Fitting a helical minibinder to an Acinetobacter SnoaL-like protein

The surface that this binder covered on its target, a SnoaL-like domain-containing protein from Acinetobacter, was part helix and part sheet. The helical side offered histidines, a serine and aromatic rings, while the strands offered hydrophobic side chains, a glutamate and backbone groups available for hydrogen bonding. Nothing was tested at the bench, so every structure and every effect on binding here is a model's prediction.

Target sequence: MTLTDIAICFSTGQFSRIQQHFSETITWEIVGEQRLSGFDQVLKHCQSIEHYFTTVPHEFHIQAIHETGHHVIVQGEAQFHDAKQTSRISACDVYTFNTLIQLVQIQSYCISIQ

Starting binder sequence: SELDERERELEERLRELKRELAEAERAFEEDPTEENEREVMRVDGAMWATRRLLGAVRTQKRREAAANQ

Predicted structure:
Amino acid sequence: MTLTDIAICFSTGQFSRIQQHFSETITWEIVGEQRLSGFDQVLKHCQSIEHYFTTVPHEFHIQAIHETGHHVIVQGEAQFHDAKQTSRISACDVYTFNTLIQLVQIQSYCISIQ
Amino acid sequence: SELDERERELEERLRELKRELAEAERAFEEDPTEENEREVMRVDGAMWATRRLLGAVRTQKRREAAANQ
């Protein structure tokens, strides 16, 4: 898998396909809201999210992808259909890899676009 | 404002999910079945989604406040 393939899988919630690429020191931040550090924390939450989205409709539509050096940026829109409400989030997910093609950092910048 | 109301609704939902998570975790600790584990996972995933939405609303509120100066 390429760096871009790994980043797409993560942004679209296909975590089980890419967890072998997680580094031991991986960090995942929803910037300004939540930070997870370490392989075990990130893996646990990925598994919970993947399970949750088997029960609740969720879509992520990729709008642009940029790859430069050891970074990939995925821009897209998430839609959540919870109860009677649809929420839209514009997201910019920044992925940083090491030289062994392991994911070391995810930063997600999110804004509501109603 | 609509964003203020949405923030309050999401904050209330997060409080409810925190209570539900504590209950699910207690149930799994007392009886570690696959069913109880999946319930912990469901609530934990819902909390993550709620926090992401809450963060996105708060960011939009800050942006609108700055634009109105």

The starting design was a 69-residue minibinder that met the target mostly through its second helix. Binder residues R38, M41, D44 and A46 lay against the helical side, and binder W48 touched both helix and strand residues. Further along, binder R52, L53 and A56 rested on the strands, and binder R58 formed a salt bridge with target E33. Each variant below was made from the best design so far, the incumbent, and compared with it.

The A56F/Q60M variant seemed, in the model, to bind far less strongly than the starting design. Binder A56 had nestled against target I89, C110, I111 and S112, close enough for a backbone-to-backbone hydrogen bond with S112, and binder Q60 had leaned on target I111. After the edits, the binder could not be placed with confidence. A phenyl ring may have been too large for so close an approach, though the pair could not show which edit was responsible. Neither was kept.

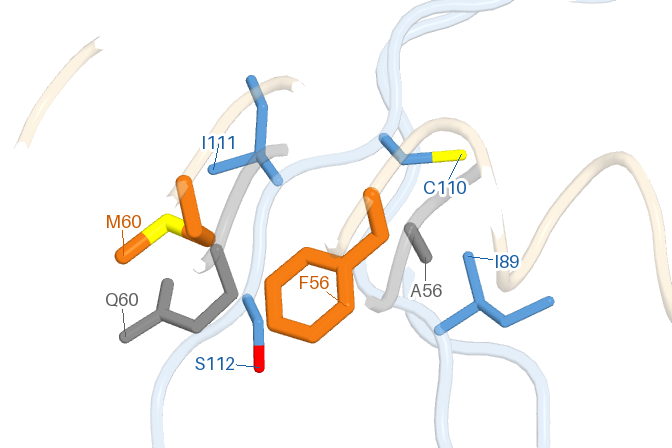
A56F/Q60M near target I89, C110, I111 and S112, with old side chains in gray, new ones in orange and target residues in blue. These views use one predicted model apiece and draw its polar contacts as dashes; some don't hold up in repeat predictions, and the text doesn't count them.

E2S was a probable improvement in predicted binding. Position 2 sat at the start of the binder's first helix, and neither glutamate nor serine made a lasting contact with the target. Elsewhere, the salt bridge between binder R13 and target D82 disappeared. The contacts did not explain the gain, but E2S became the incumbent.

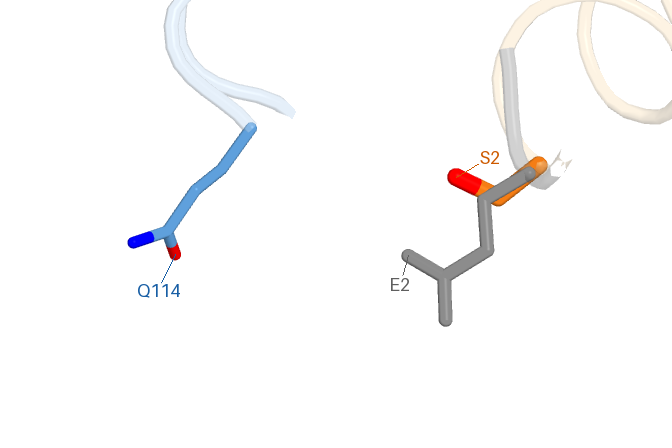
E2S on the binder, shown with target Q114.

With A56G on the binder, predicted affinity decreased relative to the incumbent. Glycine preserved the backbone hydrogen bond to target S112 but gave up alanine's packing against target I89, C110, I111 and S112. Binder R52 also lost touch with target I30, while binder W48 reached target F53 and binder T59 gained a hydrogen bond to the backbone of target C110. The new contacts apparently did not make up for the missing methyl group, and the incumbent stayed.

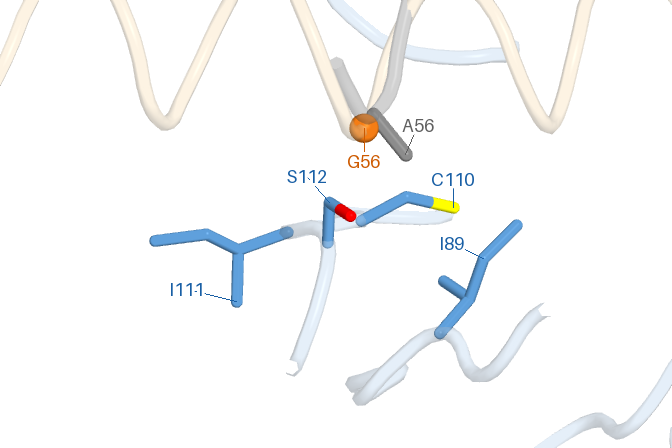
A56G on the binder, shown with target I89, C110, I111 and S112.

Predicted affinity after W48F stood below that of the incumbent. In the middle of the binder's second helix, phenylalanine touched the same target residues as tryptophan had: W28, I30, Q34 and I49. The list of partners therefore did not account for the drop, although a smaller ring may have filled the space among them less completely. Tryptophan was retained.

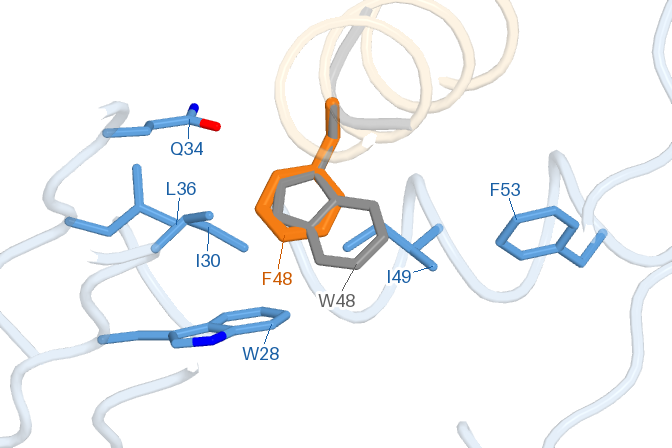
W48F on the binder, among target W28, I30, Q34, L36, I49 and F53.

It appeared from the prediction that R6P bound much more weakly than the incumbent. There, binder R6 reached from the first helix to form a salt bridge with target D82 and a hydrogen bond with target S87. The proline variant had no reliable bound arrangement and was dropped. Proline can make neither side-chain interaction and lacks the backbone NH used in helical hydrogen bonding, so it may have harmed both the contact and the helix.

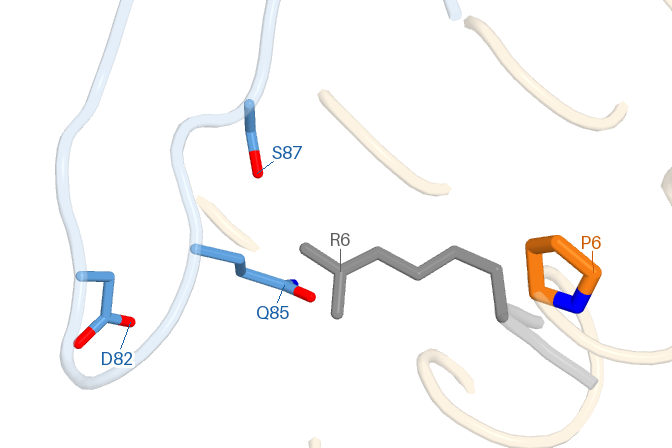
R6P on the binder, shown with target D82, Q85 and S87.

A56L came out as a probable large impairment of modelled binding. Where binder A56 had fitted against target I89, C110, I111 and S112, leucine left the model unsure where the binder belonged. Even without an accompanying edit, then, a bulky residue fared badly here. It plausibly held the helix too far from the target for the backbones to pair. The edit was discarded.

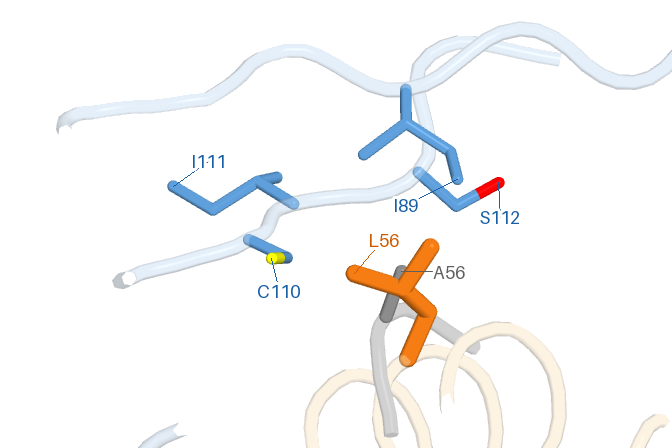
A56L on the binder, shown with target I89, C110, I111 and S112.

Variant D44R/T59Y had sharply decreased predicted affinity relative to the incumbent. Binder D44 had hydrogen-bonded to target H45 and S48, and binder T59 had rested on target I111. No convincing complex remained after the edits. Arginine reverses the charge and cannot accept hydrogen bonds as aspartate does, while tyrosine needs much more room than threonine. Either could have caused the loss, and both were left behind.

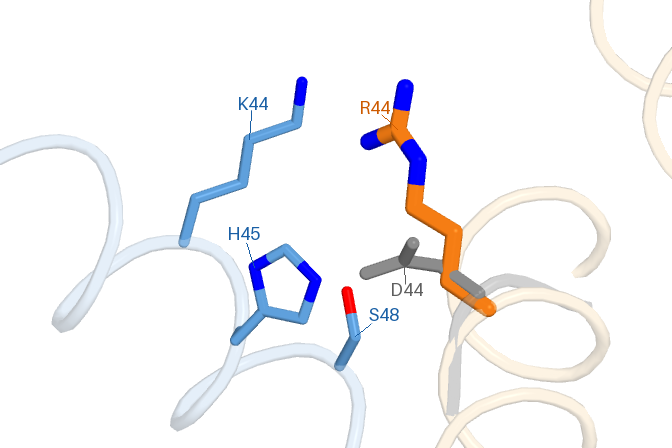
The binder's D44R edit, shown with target K44, H45 and S48.

Computed affinity after R58P fell far below that of the incumbent. Binder R58, late in the second helix, had paired its positive charge with target E33, and with proline the binder found no settled position. Losing the salt bridge may have mattered, as may distorting the helix so near its backbone bond to the target. Arginine stayed.

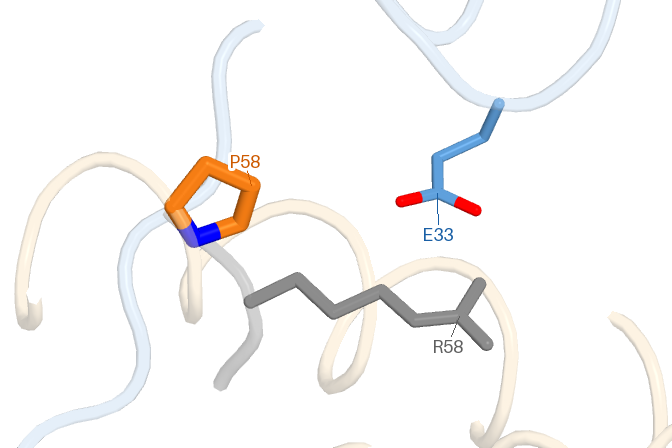
R58P on the binder, shown with target E33.

The model suggested that R51Q bound far less strongly than the incumbent. Binder R51, on the second helix, had only grazed target E33 and Q34, yet the glutamine variant could not be docked with any certainty. Such light contact did not explain so large an effect. One possibility is that a positive charge near target E33 helped even without a steady salt bridge. The edit was not carried forward.

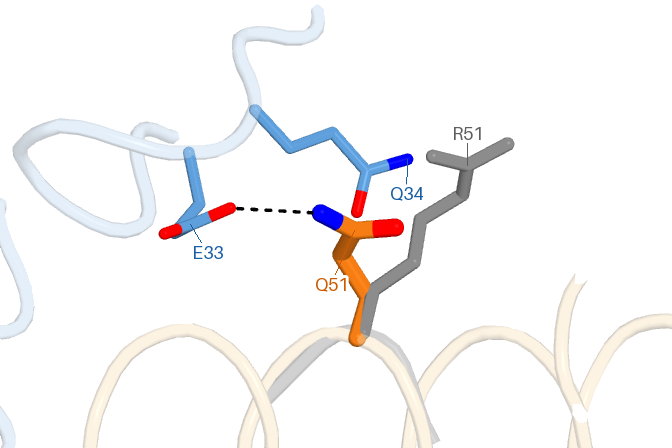
R51Q on the binder, shown with target E33 and Q34.

For W48D, the prediction was a probable severe impairment. The binder's tryptophan had lain against target W28, I30, Q34 and I49, whereas aspartate gave no trustworthy complex. A short, charged side chain would cover little of this largely hydrophobic patch and would be costly to bury. Together with the milder loss from phenylalanine, this suggested a preference for a large aromatic ring, and tryptophan again stayed.

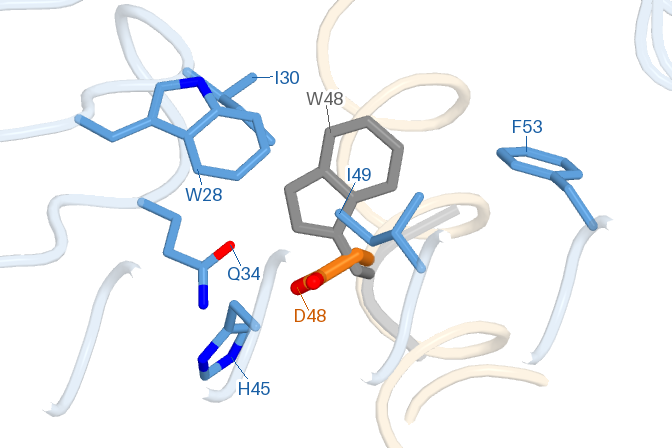
W48D on the binder, among target W28, I30, Q34, H45, I49 and F53.

With G55A/A56G on the binder, predicted affinity increased relative to the incumbent. Binder G55 had only brushed target E33 and C110, and alanine now packed against E33. Binder G56 again lost alanine's packing but held the backbone hydrogen bond to target S112. Elsewhere, binder L54 settled against target E33, and binder W48 exchanged target I30 for target H45 and F53.

Because A56G alone had been worse against the same incumbent, G55A made the difference in that background. Moving the methyl group back one position may have let the helix sit differently, and it avoided consecutive glycines, which tend to loosen a helix. G55A was not tried with A56 still present. Both edits joined E2S in the new incumbent.

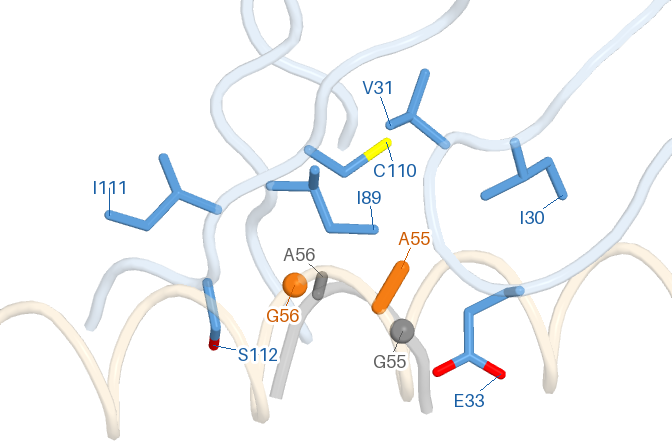
G55A/A56G on the binder, shown with target I30, V31, E33, I89, C110, I111 and S112.

Expected affinity after L54A/R58L stood far below that of the new incumbent. Binder L54 and R58 had both pressed against target E33, with the arginine also supplying a salt bridge. The variant had no well-defined binding position. Shortening one side chain and removing the other's charge probably left that glutamate poorly partnered, but their effects could not be separated. Neither edit was kept.

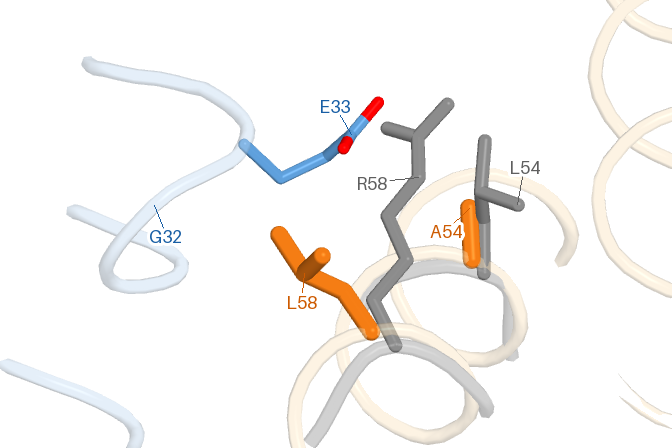
L54A/R58L on the binder, shown with target G32 and E33.

A55L seemed, by the model's estimate, to bind much less strongly than the incumbent. Binder A55 had sat against target E33, and with leucine the binder's placement became uncertain. As at position 56, small residues were accommodated and leucine was not, which suggested that this turn of the helix ran too close to the target for extra bulk. Alanine remained.

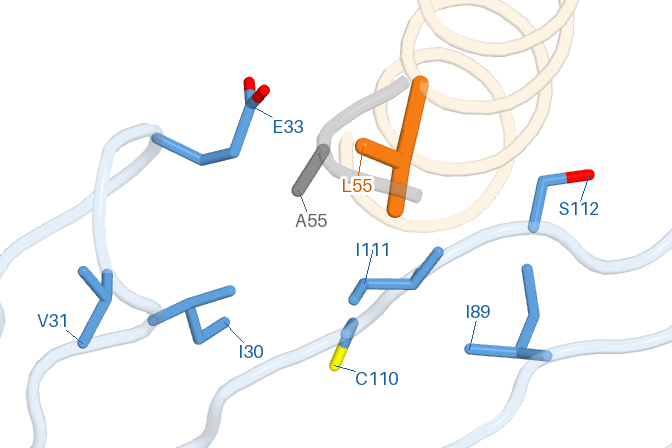
A55L on the binder, shown with target I30, V31, E33, I89, C110, I111 and S112.

D44G/L54A was a probable major setback for predicted binding. In the incumbent, binder D44 hydrogen-bonded to target H45 and S48, and binder L54 touched target E33. Trimming both left no dependable complex, and the pair was dropped. Glycine may have weakened the helix as well as removing the polar contacts. Neither position was edited alone, so their separate importance stayed unresolved.

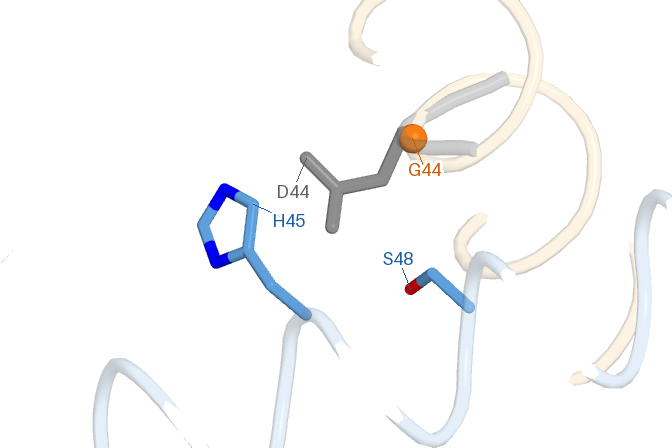
The binder's D44G edit, shown with target H45 and S48.

Variant R38L had increased computed affinity relative to the incumbent. Early in the binder's second helix, arginine and leucine both packed against target H51 and made a backbone hydrogen bond to it. Farther away, binder R63 lost its contact with target I111. These contacts offered no clear reason for the gain, though leucine favors helices and may have suited the histidine ring better than a long, charged side chain did. R38L was carried into the incumbent.

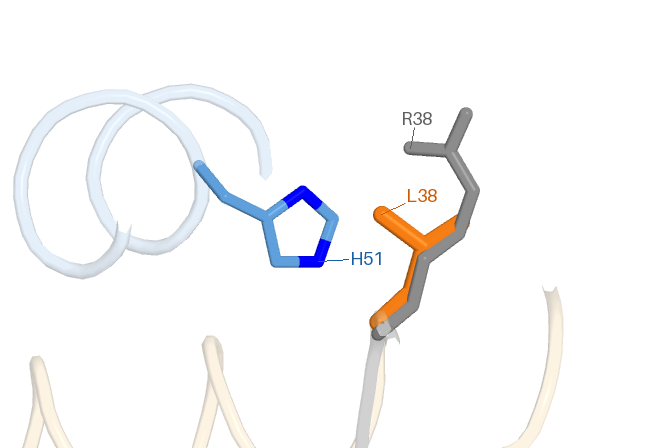
R38L on the binder, shown with target H51.

Predicted affinity after A46I lay far below that of the incumbent. Isoleucine, midway along the second helix, still met target Y52 as alanine had. However, binder L53 lost its packing against target F80, while binder R63 regained target I111. The larger, beta-branched side chain may have nudged the helix away from neighboring hydrophobic surface. The edit was not kept.

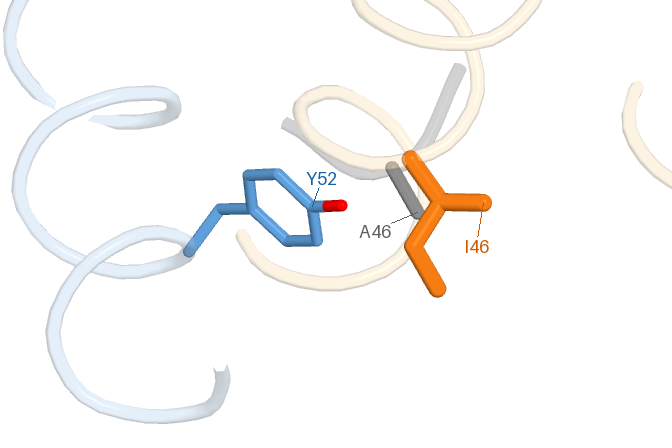
A46I on the binder, shown with target Y52.

The best design overall carried E2S/R38L/G55A/A56G. It ranked far above the start in predicted binding, and its interface was modelled with confidence.

Final binder sequence: SSLDERERELEERLRELKRELAEAERAFEEDPTEENELEVMRVDGAMWATRRLLAGVRTQKRREAAANQ

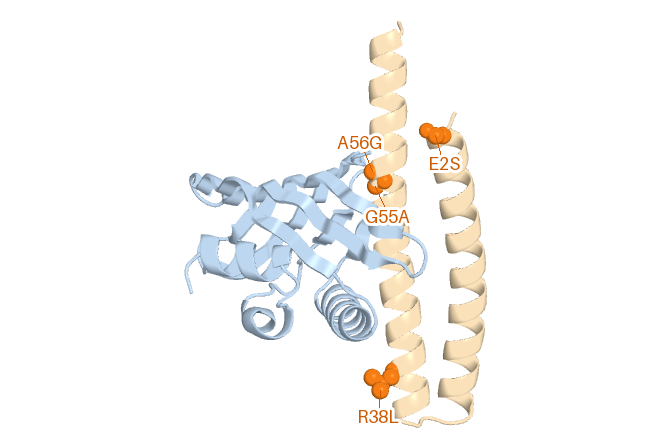
The whole final complex, with the target in pale blue, the binder in pale orange and side chains that differ from the start as orange spheres.

Against this target, the predictions favored a helix lying close across both the helical side and the strands. Binder position 48 did best with tryptophan, which ended up against target W28, H45, I49 and F53. Leucine was preferred to arginine at binder position 38, beside target H51. Binder M41, A49, R52 and L53 supplied further packing, though they were never varied. Where the helix ran closest, the predictions favored small binder residues: alanine at 46, and alanine at 55 paired with glycine at 56, whose backbone bonded to target S112.

Around this packing, the favored design kept binder D44 hydrogen-bonded to target H45 and S48, binder R6 to target S87, and binder T59 to the backbone of target C110. It also kept binder R51 beside target Q34, and binder L54 and R58 against target E33. The evidence for binder D44, L54 and T59 came only from paired edits. The changes to avoid on the binder, according to the predictions, were extra bulk at 46, 55 or 56, glycine at both 55 and 56, a smaller or charged residue at 48, glutamine at 51, and proline within either helix.